Scientist: The target is crossover junction endodeoxyribonuclease from Candidatus Roizmanbacteria.
Target sequence: MIILAIDPGVERLGVAILTKKKHAIITCEMSDTIITPKLSSQSARIGLIYRKISAICTKFRPNQIVLERVFFAKNVKTAVAVAQVQGIIYLLGHKLKLEVTEITPNELKSAVTGYGGADKIAIKKMVDLQIKLQRKKRLDDEYDAIACGLAYLLKQRYS
Starting binder sequence: RRRRRRRRRRNGGSNSEEDREEREEEIKEIRELIARKEGVLKYLEELIEEAKAKGKDPSRLEGLFANYRFHLEEYKDLLEALEAQ

This is the structural model for those sequences.
């Protein structure tokens, strides 16, 4: 089972490819942060995101897309912009015949650390303990994507 | 509680070196998984202790600990079976 996990954002968007292997062994095949230029139009930034995610799907051929659901954003403009990115991810999933599943921040935290109030330090520690990561230096968005994918795969075991 | 998986041989005579290499890789992956699960259990113990010290309910953390411990024991049994042939 190969999944593409996405932590949605416009300026910075986290992506990770996770594979669930024999014996429920989970490996991270790639992770990255897609960064869009601040001075580009929203249309151009969305187009760049779409193209990069499409290229990742072509290279790694995931069976499913896992997307962190945007919740109650304090800033309405930010919420709308992130929702637009989520919309193009659903379009890409439809075009590629991939199921897109959402996971909430609370579901992510509960699955990874056992409770919905976990901070990022605890989540990062649990990721590091469970997945061998090649690089040590990562942006938070990349970690959030890895955690999203890990949480989804852990929920499949319903623990 | 122990759960054992039996591996049925379908056609083992023609690829014995490949089968040995595959088994050795599987053993290595299971050992690495066991070590990671032990690290998770140690960290969960720390989180449980922290929750108790702060007067917070550790029940969900304790449930997660028990789940990881159960799976760890299953992987240890699998490793033992693979090493014994």
């Amino acid at each position: 089972m190969i999944i593409l996990a996405i932590d949605p954002g416009v300026e910075r968007l986290g992506v990770a490819i996770l594979t669930k292997k024999k014996h429920a062994i989970i490996t991270c095949e790639m992770s990255d942060t897609i960064i869009t230029p601040k001075l580009s139009s929203q249309s151009a930034r969305i187009g760049l995101i779409y193209r990069k995610i499409s290229a990742i799907c072509t290279k790694f051929r995931p069976n499913q897309i896992v997307l962190e659901r945007v919740f109650f954003a304090k800033n309405v403009k930010t919420a709308v912009a992130v929702a637009q990115v989520q919309g193009i991810i659903y379009l890409l999933g439809h075009k590629l015949k991939l199921e897109v599943t959402e996971i909430t921040p609370n579901e992510l935290k509960s699955a990874v650390t056992g409770y919905g109030g976990a901070d990022k330090i605890a989540i990062k520690k649990m990721v590091d303990l469970q997945i061998k990561l090649q690089r040590k230096k990562r942006l938070d968005d990349e970690y959030d994507a890895i955690a999203c994918g890990l949480a989804y795969l852990l929920k499949q075991r319903y623990s | 509680r122990r759960r054992r998986r039996r591996r049925r041989r379908r056609n083992g005579g023609s690829n014995s070196e490949e089968d040995r290499e595959e088994r050795e890789e599987e053993i290595k992956e299971i050992r690495e998984l066991i070590a990671r699960k032990e690290g998770v259990l140690k960290y969960l113990e720390e989180l449980i202790e922290e929750a108790k010290a702060k007067g917070k309910d550790p029940s969900r953390l304790e449930g997660l600990f028990a789940n990881y411990r159960f799976h760890l024991e299953e992987y240890k049994d699998l490793l033992e079976a693979l090493e014994a042939q």
The structures and the effects on binding discussed here all come from a prediction model scoring the interface; none has been measured. Take the first design: arginine 7 to lysine in a loop, with glutamate 26 to aspartate and glutamate 29 to aspartate on helix 1. How does it bind compared with the starting design?

Colleague: It is predicted to bind about as well, so the starting design stays the best so far. The binder's Glu26 has a salt bridge with the target's Lys22 and a hydrogen bond to its His23; Asp26 keeps only the Lys22 part. Asp29 still packs on Ile25 but loses Glu29's salt bridge with Lys21. Residue 7 touches nothing steadily either way. Keeping the negative charges probably limits the damage.

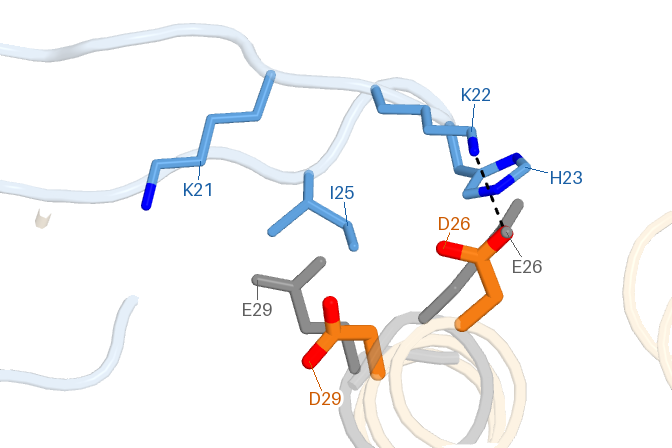
Glutamate 26 to aspartate and glutamate 29 to aspartate beside the target's Lys21, Lys22, His23 and Ile25, with old side chains gray, new ones orange and target residues blue. Here and below, any dashes link polar atoms that lie close in one sampled model; the text follows the consensus of the predictions, so the two can differ.

Scientist: True or false: with glutamate 29 to tyrosine alone, the binder holds the target less tightly than the best design so far?

Colleague: True, and the predicted loss is large, so the change is dropped. Glu29 pairs with the target's Lys21 and packs on Ile25, while Tyr29 has no reliable placement in the model. Tyrosine carries no negative charge to offer Lys21, which may be part of the problem.

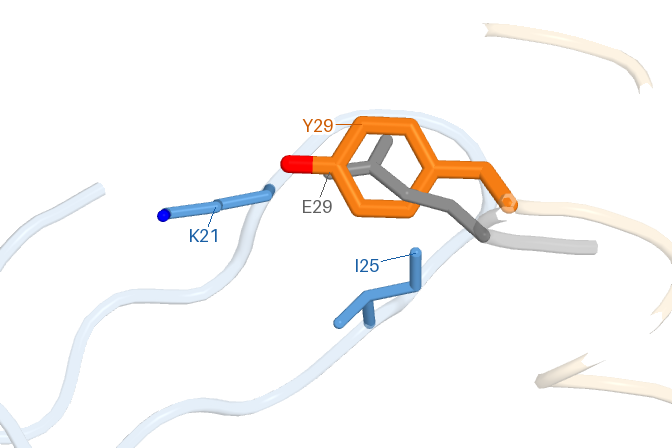
Glutamate 29 to tyrosine, with the target's Lys21 and Ile25.

Scientist: Next is leucine 33 to alanine, also on helix 1. Can I order it without worrying about losing binding?

Colleague: Yes, binding is predicted to improve, and this becomes the best design so far. Leu33 only grazes the target's His23 and Ile25, and Ala33 keeps just a light touch on Ile25. Elsewhere, the binder's Arg36 now packs on Gln130. Those contacts explain little of the gain; perhaps a smaller side chain simply fits better here.

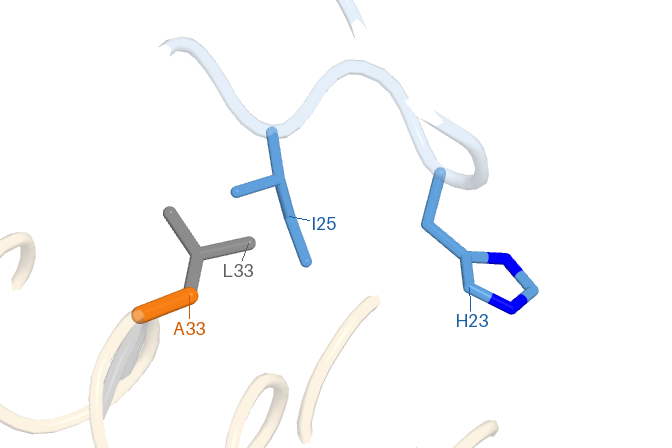
Leucine 33 to alanine, with the target's His23 and Ile25.

Scientist: Keeping Ala33, the next design combines glutamate 26 to aspartate with two helix 2 changes, arginine 60 to glutamate and histidine 71 to phenylalanine. Does that weaken or strengthen binding?

Colleague: It weakens it greatly, by prediction, and none of the three is kept. Arg60 hydrogen-bonds to the target's Ser110 and to the backbone of Gly114, and His71 hydrogen-bonds to Arg157 and packs on Arg157 and Tyr158. The model can't place any of the new side chains with confidence, so the contacts can't say which change does the harm.

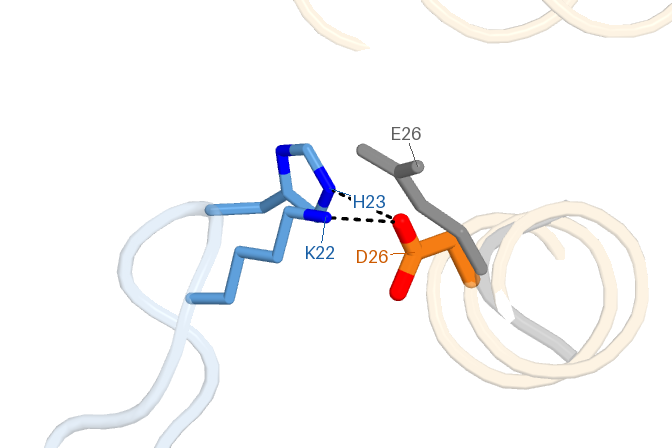
Glutamate 26 to aspartate, with the target's Lys22 and His23.

Scientist: What about arginine 36 to glutamine and valine 40 to isoleucine on helix 1, plus tyrosine 68 to histidine on helix 2? How well does that binder bind?

Colleague: Probably far less well than the best design so far, which stands. Arg36 hydrogen-bonds to the backbone of the target's Leu129 and packs on Gln130 and Lys132. Val40 packs on Met126, Leu129 and Gln130, and Tyr68 hydrogen-bonds to Gln130. All three replacements lack a trustworthy position, so the blame can't be divided.

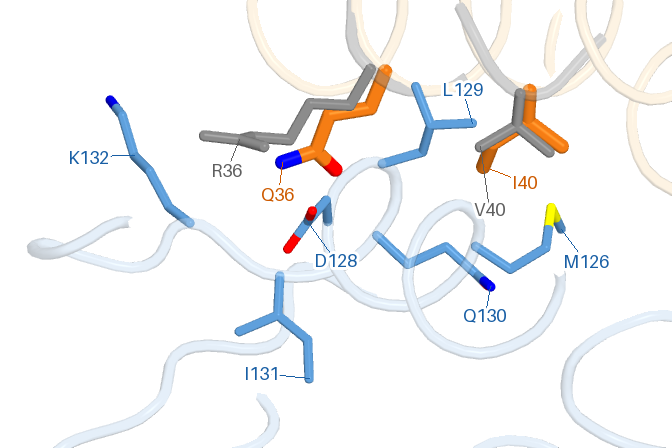
Arginine 36 to glutamine and valine 40 to isoleucine, with the target's Met126, Asp128, Leu129, Gln130, Ile131 and Lys132.

Scientist: If the binder carried glutamate 74 to glycine, on helix 2, would its binding get stronger?

Colleague: No, it is predicted to weaken severely, so Glu74 stays. Glu74 forms a salt bridge with the target's Arg157, and Gly74 has no side chain to replace it. The binder also loses Glu29's salt bridge with Lys21 and Leu44's packing on Met126. Losing a negative charge opposite Arg157 is a likely cause.

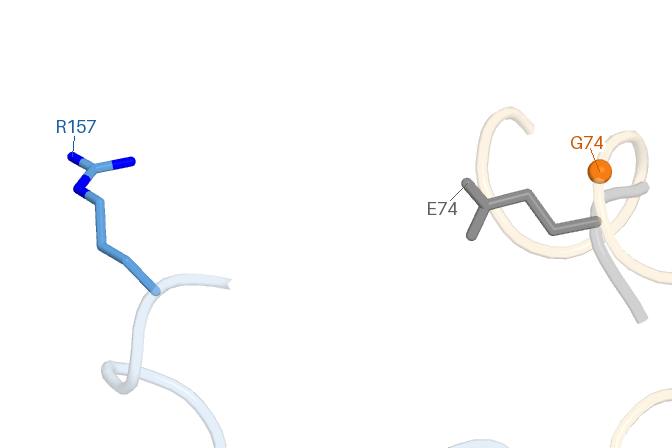
Glutamate 74 to glycine, with the target's Arg157.

Scientist: Now isoleucine 30 to alanine on helix 1, with arginine 60 to glutamate and histidine 71 to phenylalanine on helix 2. How does that compare?

Colleague: It is predicted to bind much more weakly than the best design so far, and nothing is carried forward. Ile30 packs on the target's His23, a contact the smaller alanine may not replace. But none of the three new residues is confidently placed, so Ala30 can't be singled out.

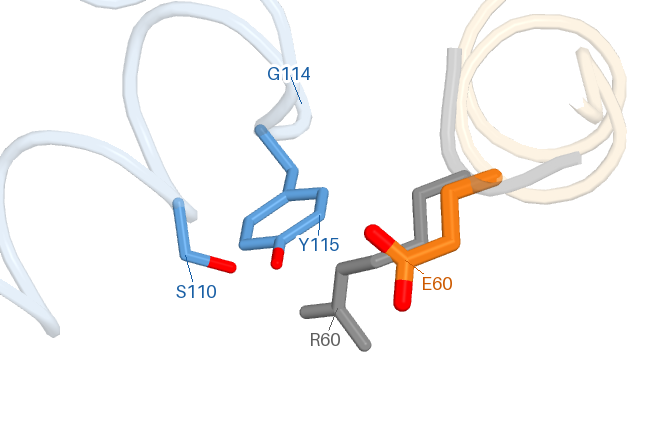
Arginine 60 to glutamate, with the target's Ser110, Gly114 and Tyr115.

Scientist: Another helix 2 set: arginine 60 to glutamate, leucine 61 to arginine and histidine 71 to phenylalanine. True or false: it binds less tightly than the best design so far?

Colleague: False; it is predicted to bind more tightly, and all three changes are carried forward. Glu60 keeps the hydrogen bond to the target's Ser110 and packs on Gly114. Leu61 barely meets Thr113 and Gly114, whereas Arg61 packs on Gly114 and Tyr115 and shares a backbone-to-backbone hydrogen bond with Gly114. Phe71 gives up His71's contacts with Arg157 but still packs on Tyr158. The fuller contact around Gly114 probably helps, though the three changes aren't separated.

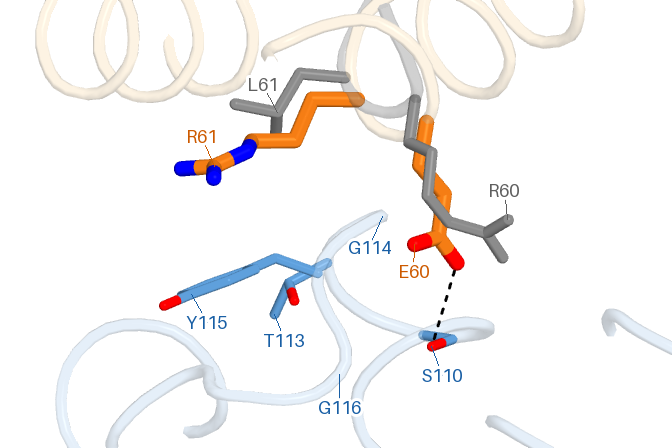
Arginine 60 to glutamate and leucine 61 to arginine, with the target's Ser110, Thr113, Gly114, Tyr115 and Gly116.

Scientist: Can I order glutamate 26 to asparagine with leucine 47 to lysine, both on helix 1, without losing binding?

Colleague: No, a large drop is predicted, and both are left out. Asn26 keeps a hydrogen bond to the target's Lys22, but the salt bridge and the His23 contacts go. Lys47 loses Leu47's faint touch on Thr113. Asparagine's missing charge is a plausible contributor, but the changes came as a pair.

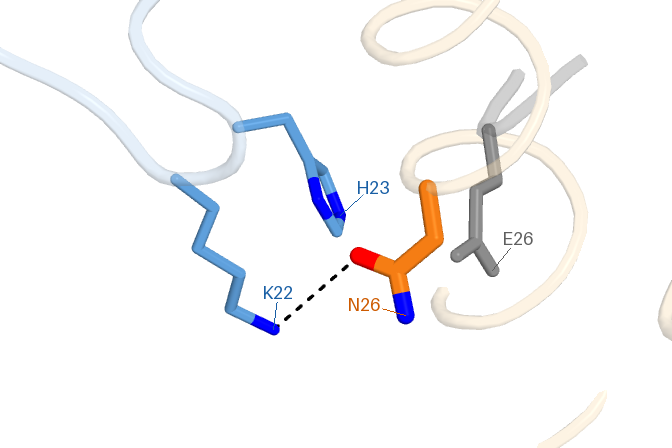
Glutamate 26 to asparagine, with the target's Lys22 and His23.

Scientist: Does arginine 61 to tyrosine, by itself, weaken or strengthen binding?

Colleague: It weakens it, by prediction, so Arg61 stays. Tyr61 packs on the target's Thr113, Gly114 and Tyr115, but the backbone hydrogen bond with Gly114 disappears, as does Glu60's hydrogen bond to Ser110. The added aromatic packing apparently doesn't make up for those losses.

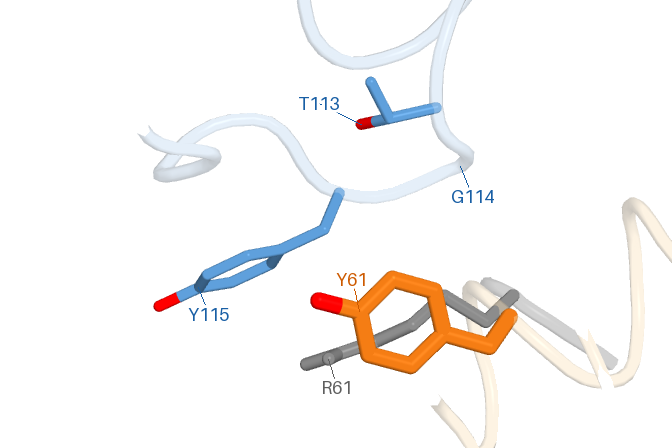
Arginine 61 to tyrosine, with the target's Thr113, Gly114 and Tyr115.

Scientist: After arginine 36 to glutamate and leucine 47 to histidine on helix 1, how well does the binder bind?

Colleague: Probably far less well than before, so the best design so far is unchanged. Arg36 packs on the target's Gln130 and Lys132; Glu36 packs on Ile25 and Gln130 instead. The binder's Glu32 gains a salt bridge with Lys132, yet Glu60 loses its bond to Ser110. His47 makes no steady contact. Reversing the charge at 36 may hurt, but it isn't tested alone.

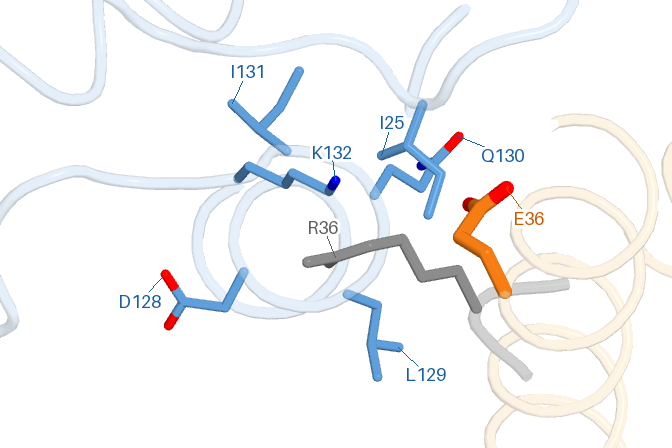
Arginine 36 to glutamate, with the target's Ile25, Asp128, Leu129, Gln130, Ile131 and Lys132.

Scientist: If the binder carried glutamate 26 to phenylalanine and glutamate 29 to lysine, would it bind more strongly?

Colleague: No, it is predicted to bind far more weakly, and neither is kept. The pair removes two negative charges and adds a positive one near the target's Lys21 and Lys22, so repulsion is a reasonable suspect. Neither new side chain has a dependable position.

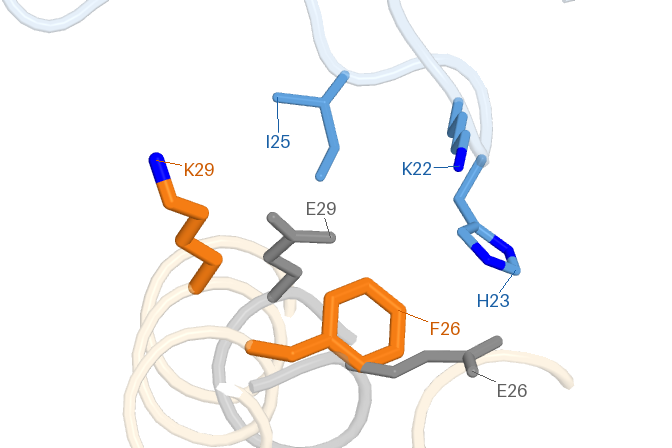
Glutamate 26 to phenylalanine and glutamate 29 to lysine, with the target's Lys22, His23 and Ile25.

Scientist: How does the binder do with isoleucine 30 to glutamine, leucine 47 to tyrosine and glutamate 60 to serine?

Colleague: Much more weakly than the best design so far, according to the prediction, so all three are dropped. Ile30's packing on the target's His23 and Glu60's contacts with Ser110 and Gly114 are no longer confidently modelled. Polar glutamine may suit the His23 contact poorly, but the result belongs to the set.

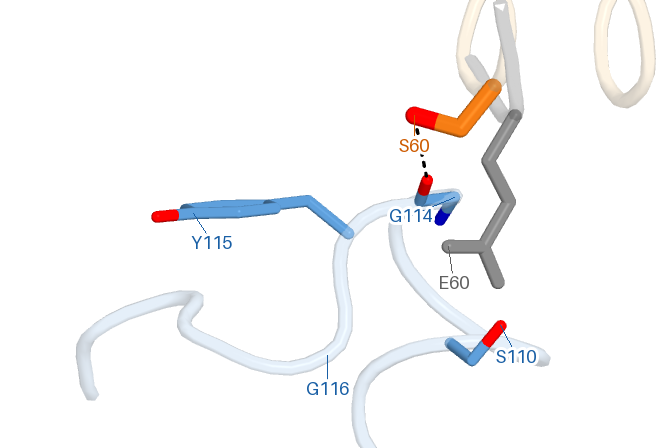
Glutamate 60 to serine, with the target's Ser110, Gly114, Tyr115 and Gly116.

Scientist: True or false: tyrosine 43 to valine on helix 1, with tyrosine 68 to serine and phenylalanine 71 to tyrosine on helix 2, binds less tightly?

Colleague: True, it is predicted to bind less tightly, and the previous best stands. Val43 still packs on the target's Lys125, Met126 and Leu129 but loses Ala122, probably because it is smaller. Ser68 loses Tyr68's contacts with Gln130, and Tyr71 packs on Ala24 instead of Tyr158. The shares can't be separated.

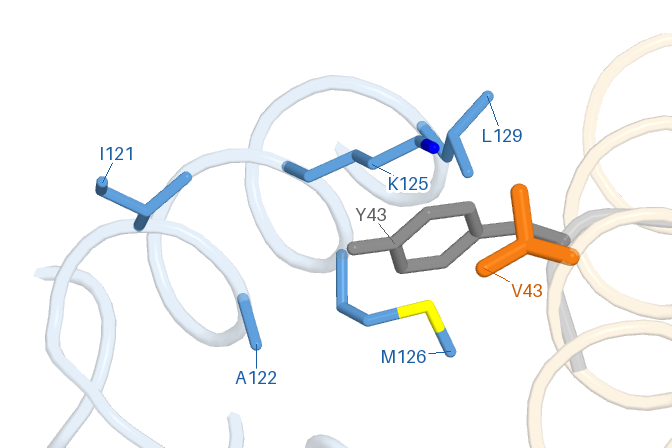
Tyrosine 43 to valine, with the target's Ile121, Ala122, Lys125, Met126 and Leu129.

Scientist: Can I order valine 40 to phenylalanine, alone on helix 1, safely?

Colleague: No, binding is predicted to fall sharply, so Val40 remains. Val40 packs on the target's Met126, Leu129 and Gln130. Phe40 has no confident placement; its bulk may be too much for this spot.

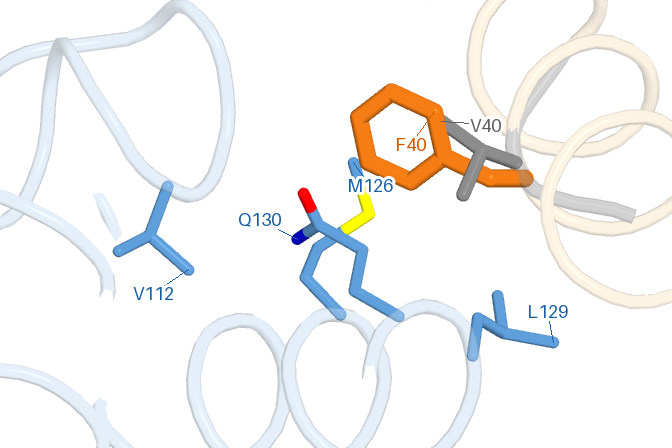
Valine 40 to phenylalanine, with the target's Val112, Met126, Leu129 and Gln130.

Scientist: Does combining glutamate 26 to aspartate, glutamate 29 to lysine and leucine 44 to aspartate weaken or strengthen binding?

Colleague: It weakens it greatly, by prediction, and the set is discarded. Leu44 packs on the target's Met126, where a charged aspartate is likely a poor substitute, and Lys29 brings positive charge towards Lys21. The model places none of the three reliably, so these remain suspicions.

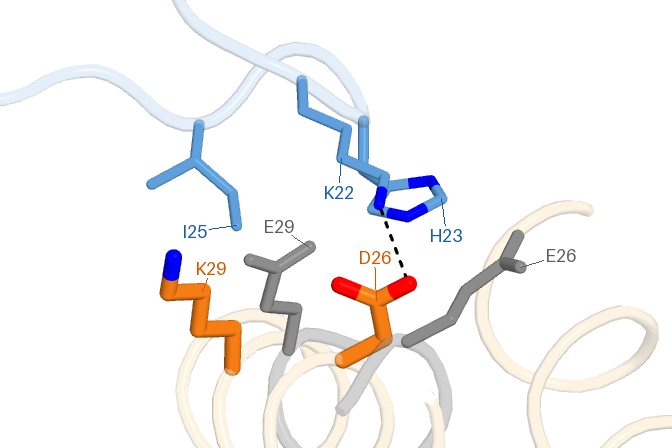
Glutamate 26 to aspartate and glutamate 29 to lysine, with the target's Lys22, His23 and Ile25.

Scientist: After alanine 35 to arginine on helix 1 and tyrosine 68 to histidine on helix 2, how well does the binder bind?

Colleague: Probably better than before, and both changes join the best design so far. Arg35 makes no steady contact with the target. His68 swaps Tyr68's hydrogen bond to Gln130 for light touches on Met126, Gln130, Leu154 and Arg157. Ala33 now packs on Ile25, while Phe71 loses Tyr158. These contacts don't clearly explain the gain.

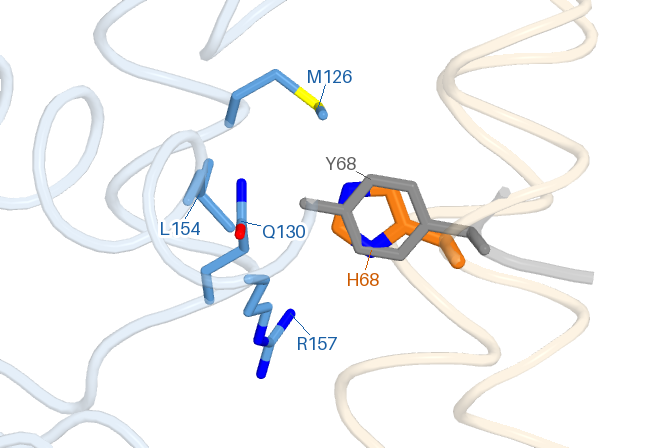
Tyrosine 68 to histidine, with the target's Met126, Gln130, Leu154 and Arg157.

Scientist: Would arginine 36 to tyrosine and leucine 47 to asparagine on helix 1, with asparagine 67 to serine on helix 2, make binding stronger?

Colleague: No, it is predicted to weaken, so these changes are not kept. Tyr36 packs on the target's Ile25, Leu129 and Gln130, but Arg36's hydrogen bonds to the backbone of Asp128 and Leu129 are gone, a likely cost. Ser67 still packs on Tyr158 and gains a hydrogen bond to it, while Asn47 touches nothing steadily.

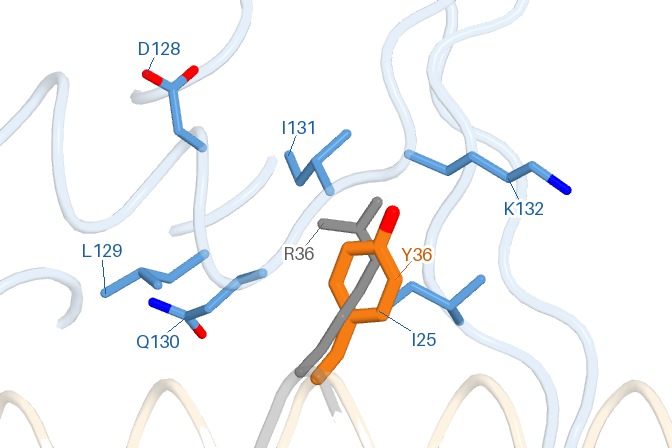
Arginine 36 to tyrosine, with the target's Ile25, Asp128, Leu129, Gln130, Ile131 and Lys132.

Scientist: Which design ends up best overall?

Colleague: The one with Ala33, Arg35, Glu60, Arg61, His68 and Phe71, predicted to bind far better than the starting design.
Final binder sequence: RRRRRRRRRRNGGSNSEEDREEREEEIKEIREAIRRKEGVLKYLEELIEEAKAKGKDPSEREGLFANHRFFLEEYKDLLEALEAQ

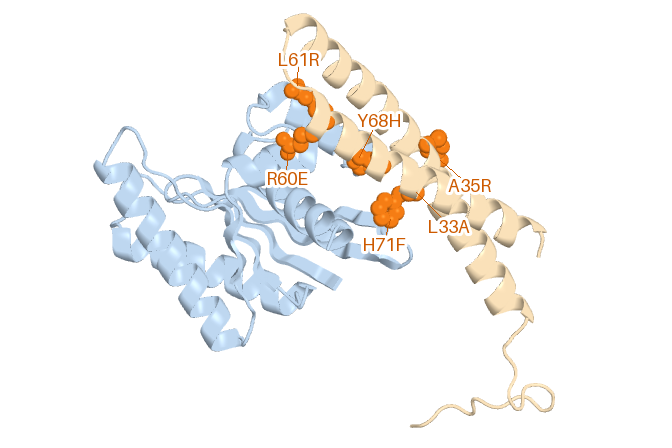
The whole final complex, with the target pale blue, the binder pale orange and the side chains that differ from the start as orange spheres.

Scientist: So what does this target want from a binder?

Colleague: The predictions favor negative charge at 26 and 29, facing the target's Lys21 and Lys22. Aspartates there look tolerable together, but uncharged or positive replacements come with large losses. Ile30, Tyr75 and Leu78 cover His23, and both designs that replace Ile30 do badly, though never with that change alone.

Along the rest of helix 1, small Ala33 is favored over leucine. Arg36 reaches the backbone of Asp128 and Leu129, and every design replacing it is predicted to be worse, always with other changes present. Val40, Tyr43 and Leu44 form the greasy patch around Met126. Phenylalanine at 40 is the clearest thing to avoid; the evidence at 43 and 44 is mixed with other changes.

On helix 2, Glu60 and Arg61 suit the stretch from Ser110 to Tyr115, with arginine at 61 favored over tyrosine. Phe71 and His68 belong to improved designs, but their own shares are unknown. Keep Glu74 too: removing it alone is costly, even though its salt bridge with Arg157 isn't among the final design's contacts. Be wary of extra positive charge near Arg157, since the binder's Lys37 already sits close to it.